Nanobody replacements against S-adenosylmethionine decarboxylase

A histidine in a short helix, next to a run of acidic residues, marks this site on a bacterial S-adenosylmethionine decarboxylase, an enzyme of polyamine synthesis. All structures and outcomes here are computed, not measured.

Target sequence: MKITTVSFLFSEGEHDLLNDKQAVHDLLHDIVKVANLTPLDYSVHAFEPQGLSATLILSESHIALHTWPEDGTGYVLLSSCMQPDENFIPAASDLIQKAFRASVNTAKELV

Starting nanobody: QVQLQESGGGLVQPGGSLRLSCAASGTDVGKGGMGWYRQAPGKERELVASIYKSGRTKYAESVEGRFTISRDNVKNTLYLQMNSLKPEDTAMYYCRDYKYNSWGQGTQVTVSS

Predicted structure:
Amino acid sequence: MKITTVSFLFSEGEHDLLNDKQAVHDLLHDIVKVANLTPLDYSVHAFEPQGLSATLILSESHIALHTWPEDGTGYVLLSSCMQPDENFIPAASDLIQKAFRASVNTAKELV
Amino acid sequence: QVQLQESGGGLVQPGGSLRLSCAASGTDVGKGGMGWYRQAPGKERELVASIYKSGRTKYAESVEGRFTISRDNVKNTLYLQMNSLKPEDTAMYYCRDYKYNSWGQGTQVTVSS
């Protein structure tokens, strides 16, 4: 069995969007839908004075996110036993950029 | 305690220029992200420009090419150079420190023919 991790690093995100629990929730579910994976359990924590950490447990994997609104940065990590198709990284990157009005600087499959 | 004081607003004709200043204390403009926001009457406050800790900048589409955000670390001051001003740029302009999520009191910019 091969575990695949896909990492997205983004920057220049809008402060208010990076601190928006609903925006984070919707983004993670949208990425999971593009990946054709099944969401099970969602958890989010809001830090003081700002910043969010979220996880979405999937039937065979998980996705995680962390934001630093003060720097306009964050990451998304998807770990899965499934191999992403060639369209996944571009589609997920586009979702991140639209959700936060950000730039995805790095989007890599780690083996 | 972070304190942010905007200045440099005023009345200007379309096509004119203004330079806004935001004097900061209790935070270091060179070691964090900051931004300019604006709010016209009856509208939501919107992002105009950000400068991040890295020095990278970002602009609202409506002002890109006309406005420039910058900072002077010696004076601990954030700037917004506003060129080619249009009536739709009329608003109260606020600076914001992202590290402490603090706001200034605002300075009025009015562009009228």

Numbering is sequential along each chain rather than by an antibody scheme, and residues belong to the nanobody unless marked as the target's. Initially, CDR2 faces the loop around target Glu12, framework Leu47 touches target Glu14, and CDR3 meets target His15, Asp16, Gln50 and Glu70. Each candidate is built on and compared with the reference, the best design so far.

1. Thr57 in CDR2 has no steady contact, while Tyr98 in CDR3 rests against target His15 and Glu70 and hydrogen-bonds through its backbone to target Gln50. Is it true that Thr57Lys with Tyr98Asn would leave predicted binding unaffected? Result: No, it drops sharply. The candidate cannot be placed reliably. Losing the aromatic ring is a plausible cause, though either replacement could contribute.

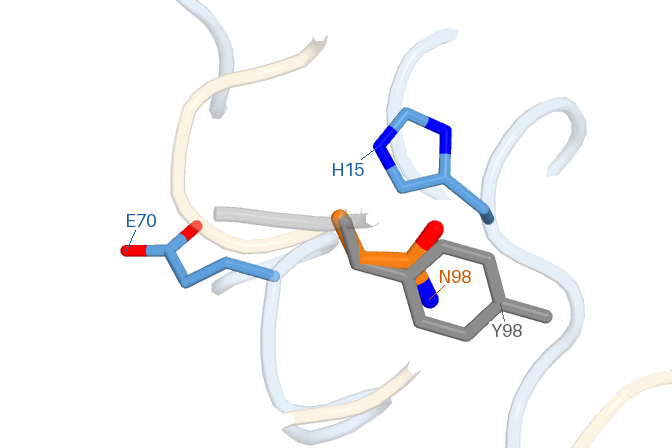
Tyr98Asn beside target His15 and Glu70, with the old side chain gray, the new one orange and target residues blue. In every panel, a dashed line is a polar contact in that particular model; the text goes by what most predictions agree on, which may be fewer bonds.

2. Consider Tyr98Thr alone, at the ring touching target His15 and Glu70. Does it raise, lower or preserve predicted binding? Result: Lowers it greatly. No dependable pose emerges. Threonine is probably too small to supply the ring's broad contact surface.

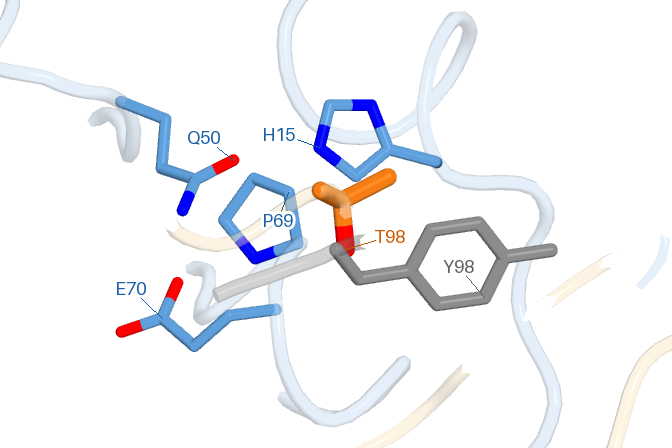
Tyr98Thr laid onto the reference pose, near target His15, Gln50 and Glu70.

3. Lys58 in CDR2 touches target Glu12 and hydrogen-bonds to the backbone of target Glu12 and Arg101. True or false: Lys58Asn would favor predicted binding. Result: False; it disfavors it. The pose shifts, with Asn58 bonding to target Glu14 and Arg101. Tyr37 gains target Asp16, but Leu47 loses target Glu14 and Tyr52 loses target Glu12. Lysine's reach seems to help hold the original arrangement.

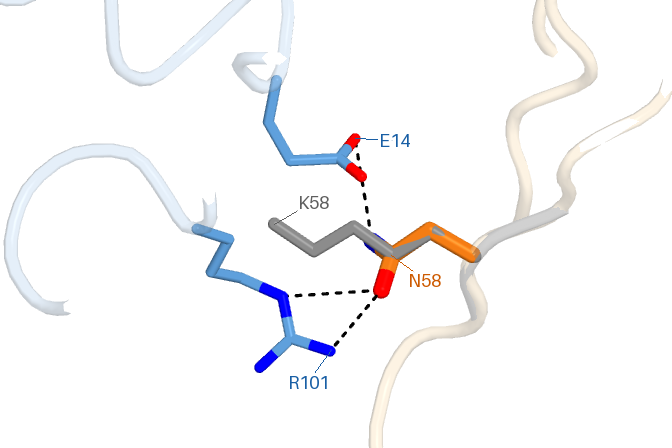
Lys58Asn near target Glu14 and Arg101, with the old binder laid onto the new pose.

4. Arg96 in CDR3 hydrogen-bonds to target His15 and forms a salt bridge with target Asp16, while Tyr98 lies against target His15 and Glu70. Would Arg96Gln with Tyr98Glu be expected to outcompete the reference? Result: No, it would plausibly lose badly. Its placement is uncertain. Removing a positive charge and trading a ring for a negative one probably suits this acidic surface poorly.

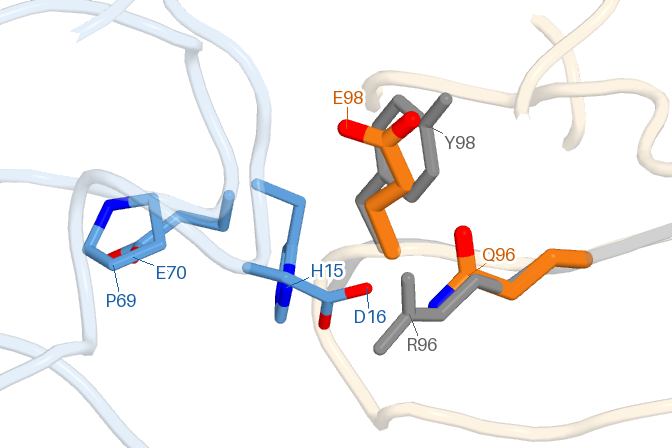
Arg96Gln and Tyr98Glu laid onto the reference pose, near target His15, Asp16 and Glu70.

5. Arg56 in CDR2 forms a salt bridge with target Glu12, and Asn101 in CDR3 grazes target His15 and Gln50. By your best estimate, does Arg56Asn with Asn101Tyr strengthen, weaken or preserve binding? Result: Weakens it, by this prediction. Tyr101 settles against target His15 and Gln50, bonding to target Asn19 and the backbone of target Pro49. However, Asn56 hardly reaches target Glu12, and Lys58 loses its bond there. Those losses may outweigh the gains.

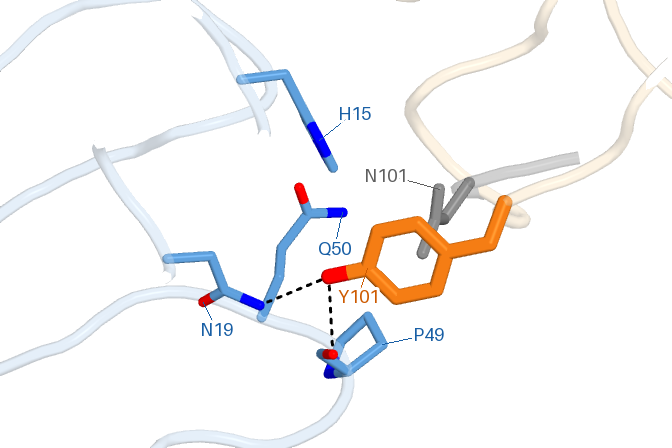
Asn101Tyr among target His15, Asn19, Pro49 and Gln50.

6. Is it true that Arg56His with Asn101Tyr, at the same salt bridge and light CDR3 contact, would leave predicted binding unaffected? Result: No, it falls steeply. There is no trustworthy pose. Only position 56 differs from the previous candidate, suggesting that histidine fits there less well than asparagine.

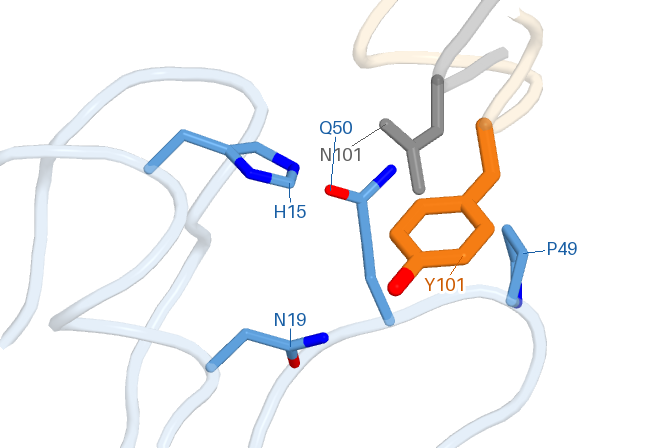
Asn101Tyr with target His15, Asn19, Pro49 and Gln50.

7. Lys99 in CDR3 hydrogen-bonds through its backbone to target Gln50. Consider Lys99Asn: does it raise, lower or preserve predicted binding? Result: Preserves it, roughly, and the reference stays. Asn99 keeps the bond, which in this setting apparently does not need lysine's side chain.

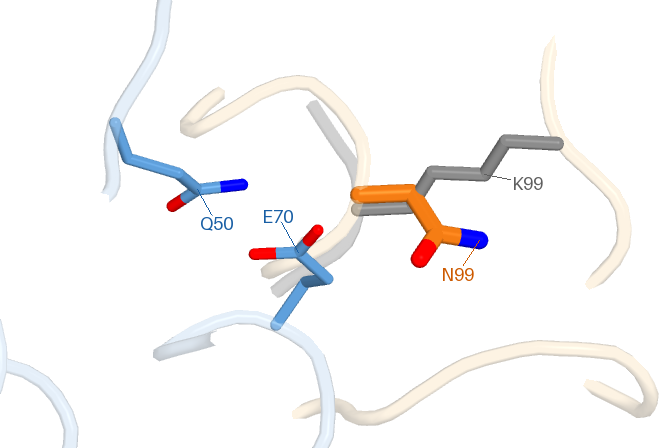
Lys99Asn near target Gln50 and Glu70.

8. Tyr98 sits against target His15 and Glu70. True or false: Tyr98Trp would favor predicted binding. Result: True, and this becomes the reference. Trp98 keeps both contacts and the backbone bond to target Gln50, although Arg96 no longer presses against target His15. The larger ring system probably covers the same patch more fully.

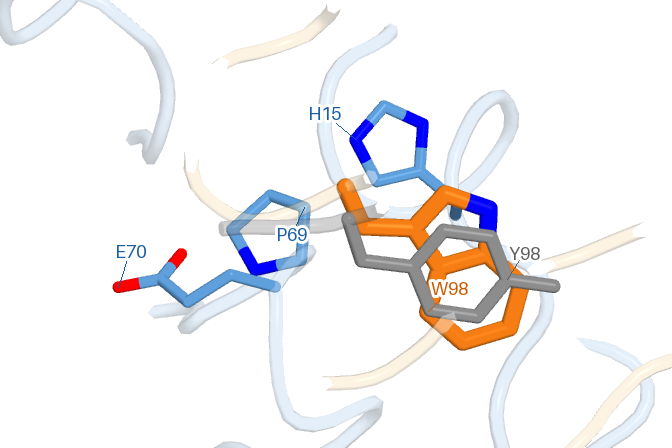
Tyr98Trp beside target His15, Pro69 and Glu70.

9. Tyr52 in CDR2 touches target Glu12 and Gly72 and bonds to the backbone of target Glu12 and Gly13. Arg96 engages target His15 and Asp16. Would Tyr52Lys with Arg96Phe be expected to outcompete the reference? Result: No, it would plausibly trail far behind. The model finds no convincing placement. A ring and a salt bridge are removed together, so their shares cannot be separated.

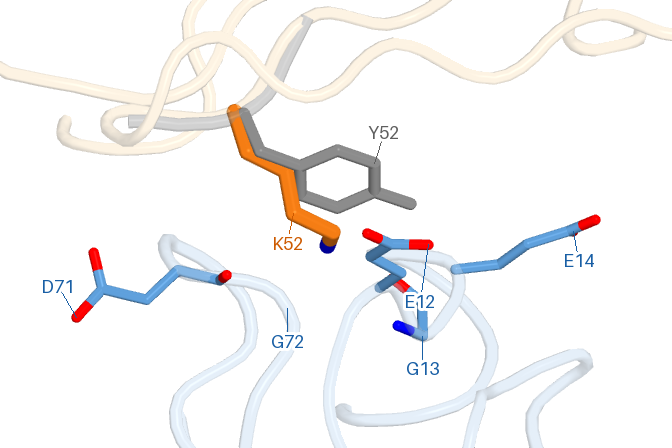
Tyr52Lys laid onto the reference pose, near target Glu12, Gly13 and Gly72.

10. Tyr52 lies against target Glu12 and Gly72, and Trp98 against target His15 and Glu70. What would you estimate Tyr52Ile with Trp98Lys does to binding? Result: Weakens it severely, by this prediction. The pose is unresolved. Even on an acidic surface, an added positive charge apparently cannot make up for two lost rings.

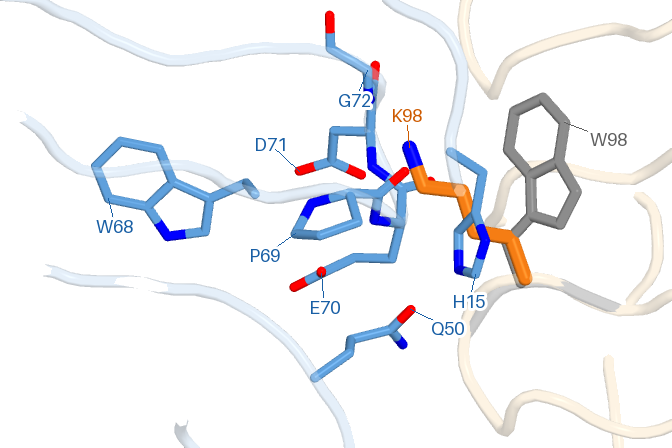
Trp98Lys laid onto the reference pose, near target His15, Trp68 and Glu70.

11. Arg56 pairs with target Glu12, and Trp98 covers target His15 and Glu70. Is it true that Arg56His with Trp98Gln would leave predicted binding unaffected? Result: No, it drops a long way. No reliable complex emerges. Both replacements are suspect, given the earlier candidates with histidine at 56 or no ring at 98.

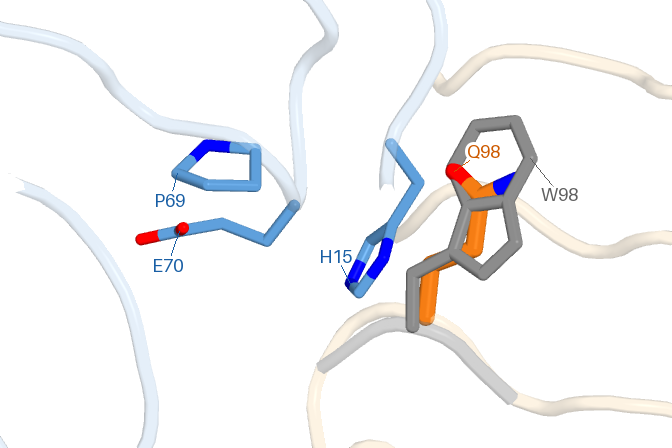
Trp98Gln near target His15, Pro69 and Glu70.

12. Tyr52 bonds to the backbone of target Glu12 and Gly13, while Asn101 only brushes target His15 and Pro49. Consider Tyr52Phe with Asn101Gln: does it raise, lower or preserve predicted binding? Result: Raises it, and both are carried forward. Phe52 gives up the hydrogen bonds but still touches target Glu12 and Gly72. The longer Gln101 reaches target His15 and Gln50 and bonds to the backbone of target Pro49. The hydroxyl appears dispensable, though neither replacement can be credited alone.

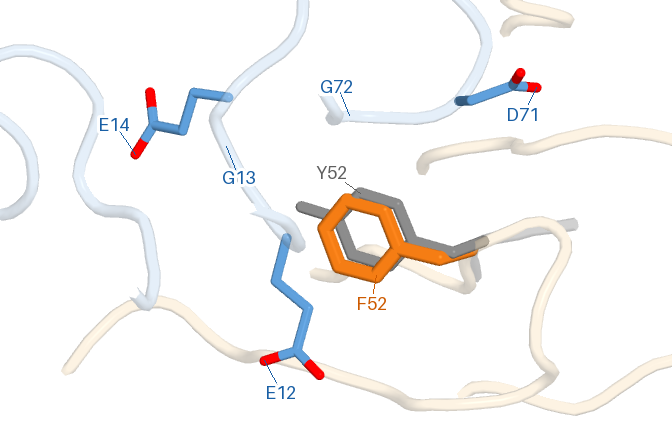
Tyr52Phe beside target Glu12, Gly13, Asp71 and Gly72.

13. Lys58 bonds to the backbone of target Glu12 and Arg101, and Trp98 meets target His15 and Glu70. True or false: Lys58Asn with Trp98Leu would favor predicted binding. Result: False; it strongly disfavors it. The candidate has no credible pose. Asn58 was already unfavorable alone, and leucine probably cannot stand in for a flat ring.

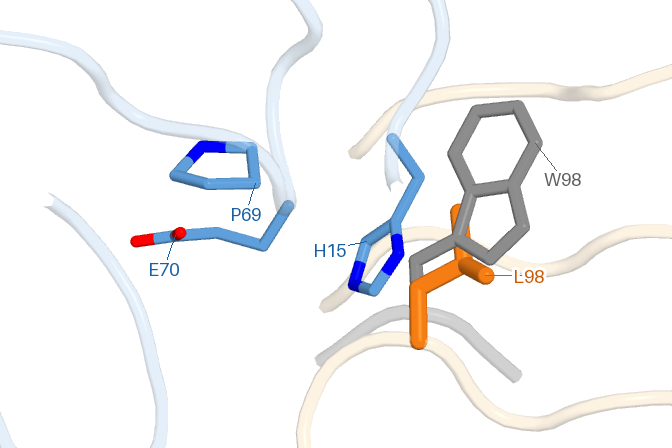
Trp98Leu near target His15, Pro69 and Glu70.

14. Gly33 in CDR1 skims target Glu70, while Lys58 holds the backbone of target Glu12 and Arg101. Would Gly33Ile with Lys58Arg be expected to outcompete the reference? Result: No, it would plausibly lose by a wide margin. Arg58 keeps those bonds and adds a salt bridge to target Glu12, and Ile33 and Lys53 engage target Asp71. Yet Phe52 loses target Gly72, Arg96 its salt bridge, and Gln101 target His15. Added bulk may disturb the overall fit.

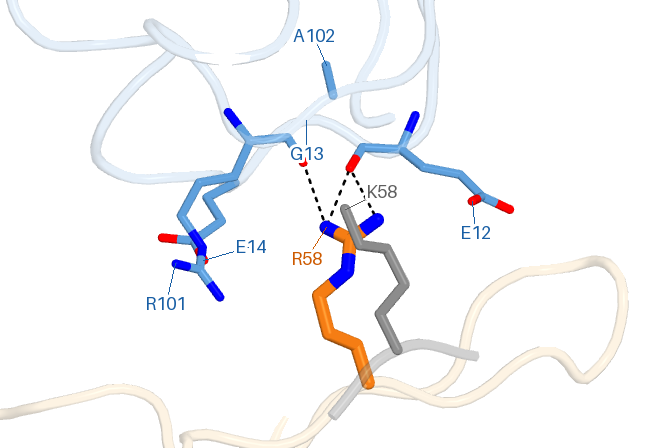
Lys58Arg near target Glu12, Glu14 and Arg101.

15. Phe52 rests on target Glu12 and Gly72, and Trp98 on target His15 and Glu70. What is your best estimate for Phe52Asn with Trp98Leu? Result: Predicted binding weakens greatly. The nanobody cannot be positioned with confidence, probably because both aromatic surfaces are gone.

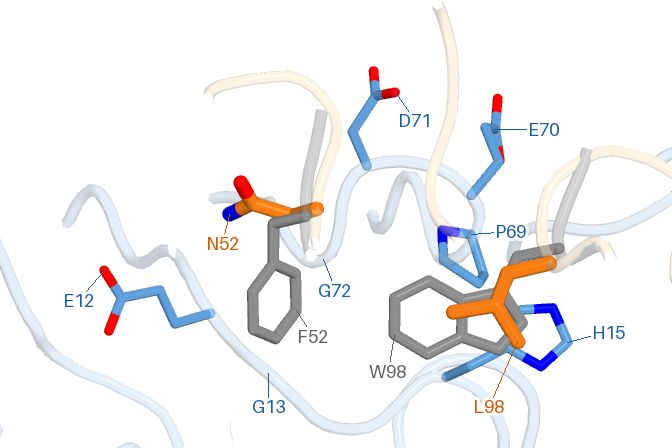
Phe52Asn and Trp98Leu laid onto the reference pose, near target Glu12, His15, Glu70 and Gly72.

16. Phe52 touches target Glu12 and Gly72, and Arg96 pairs with target Asp16. Is it true that Phe52Leu with Arg96Val would leave predicted binding unaffected? Result: No, it falls heavily. No firm pose results. Valine cannot form the salt bridge and leucine offers less flat surface, so either may contribute.

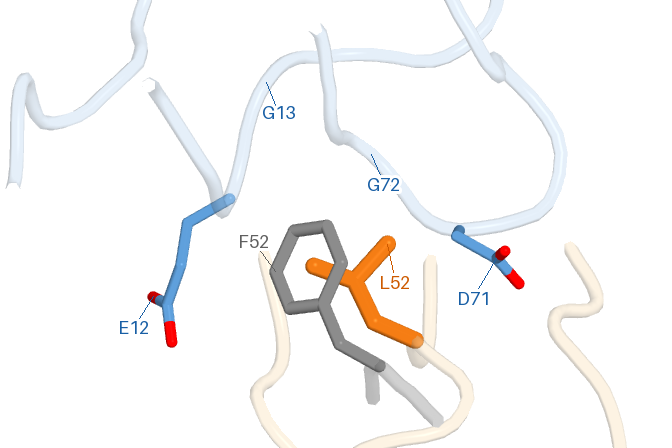
Phe52Leu near target Glu12, Gly13, Asp71 and Gly72.

17. Consider Lys99Asn on the present reference, where Lys99 still bonds through its backbone to target Gln50. Does it raise, lower or preserve predicted binding? Result: Lowers it. Asn99 touches target Pro49 and bonds to target Gln50, and Phe52 and Lys53 gain contacts, but Gln101 loses target His15, Pro49 and Gln50. This once neutral replacement may now cost something because Gln101 has contacts to lose.

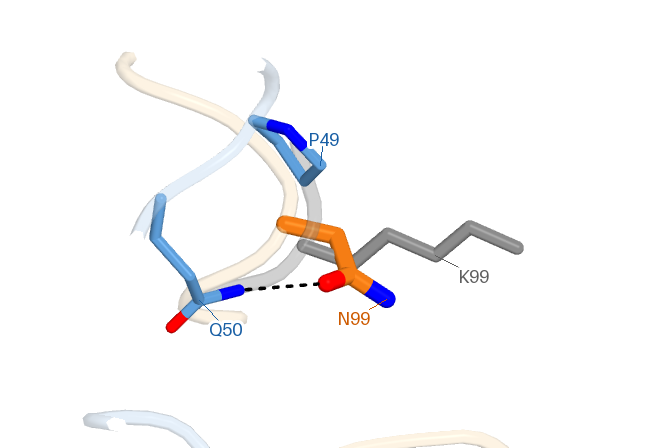
Lys99Asn near target Pro49 and Gln50, with the old binder laid onto the new pose.

18. Phe52 spans target Glu12 and Gly72. True or false: Phe52Leu alone would favor predicted binding. Result: False; it disfavors it markedly. Leu52 retains only target Glu12. Tyr37 gains target Asp16, while Leu47 loses target Glu14 and Gln101 its bond to target Pro49. Hydrophobicity alone seems insufficient, which points to the ring's shape.

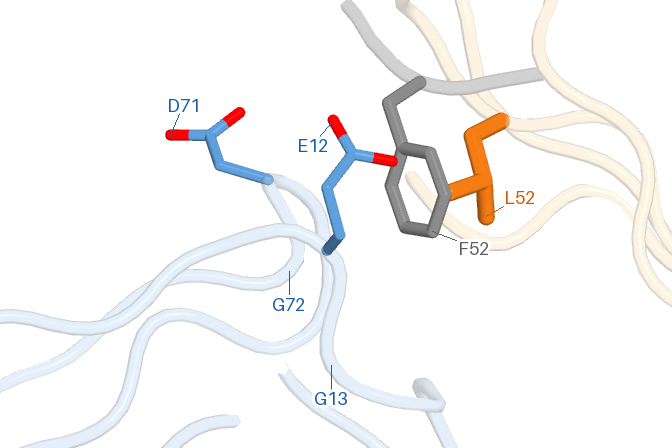
Phe52Leu with target Glu12, Gly13, Asp71 and Gly72.

19. In CDR2, Ser54 has no steady contact and Arg56 forms a salt bridge with target Glu12. Would Ser54Thr with Arg56Ser be expected to outcompete the reference? Result: Yes, plausibly, and both are kept. Thr54 stays clear of the target, Ser56 hydrogen-bonds to target Glu12, and Lys58 now also lies against that glutamate. Serine may make room while keeping a polar link, which Asn56 did not keep, although Thr54 could contribute indirectly.

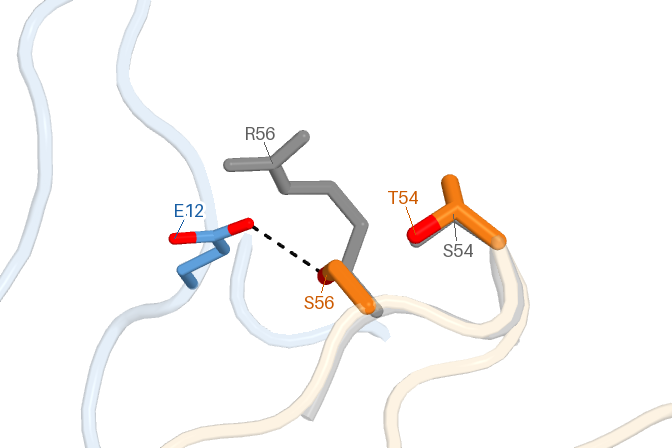
Ser54Thr and Arg56Ser with target Glu12.

The best design carries Tyr52Phe, Ser54Thr, Arg56Ser, Tyr98Trp and Asn101Gln. Its modelled interface is confident, and its predicted binding is far better than the starting nanobody's.

Final sequence: QVQLQESGGGLVQPGGSLRLSCAASGTDVGKGGMGWYRQAPGKERELVASIFKTGSTKYAESVEGRFTISRDNVKNTLYLQMNSLKPEDTAMYYCRDWKYQSWGQGTQVTVSS

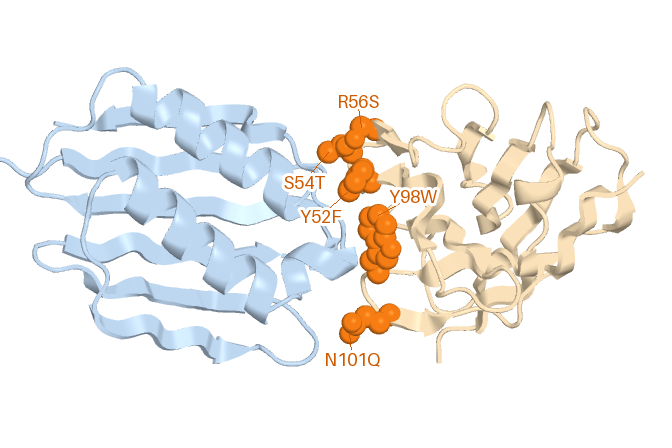
The final complex, with the target pale blue, the nanobody pale orange and the changed side chains as orange spheres.

The predictions favor two aromatic anchors: tryptophan at 98 against target His15, and phenylalanine at 52 across target Glu12 and Gly72. Around them, they favor Lys58 reaching the backbone of target Glu12 and Arg101, and Arg96 pairing with target Asp16, though Arg96 is never replaced alone. Leu47 covers target Glu14, and Lys99 and Gln101 hold the loop at target Pro49 and Gln50. Position 56 needs no positive charge, since a small hydrogen-bonding serine serves alongside Thr54.

The predictions argue against nonaromatic side chains at 52 or 98, asparagine at 58, and asparagine at 99 in the Gln101 setting. Histidine at 56 and added bulk at 33 and 58 also fare poorly, though only as parts of paired replacements. Above all, avoid gaining local contacts at the expense of those that seat the rest of the nanobody.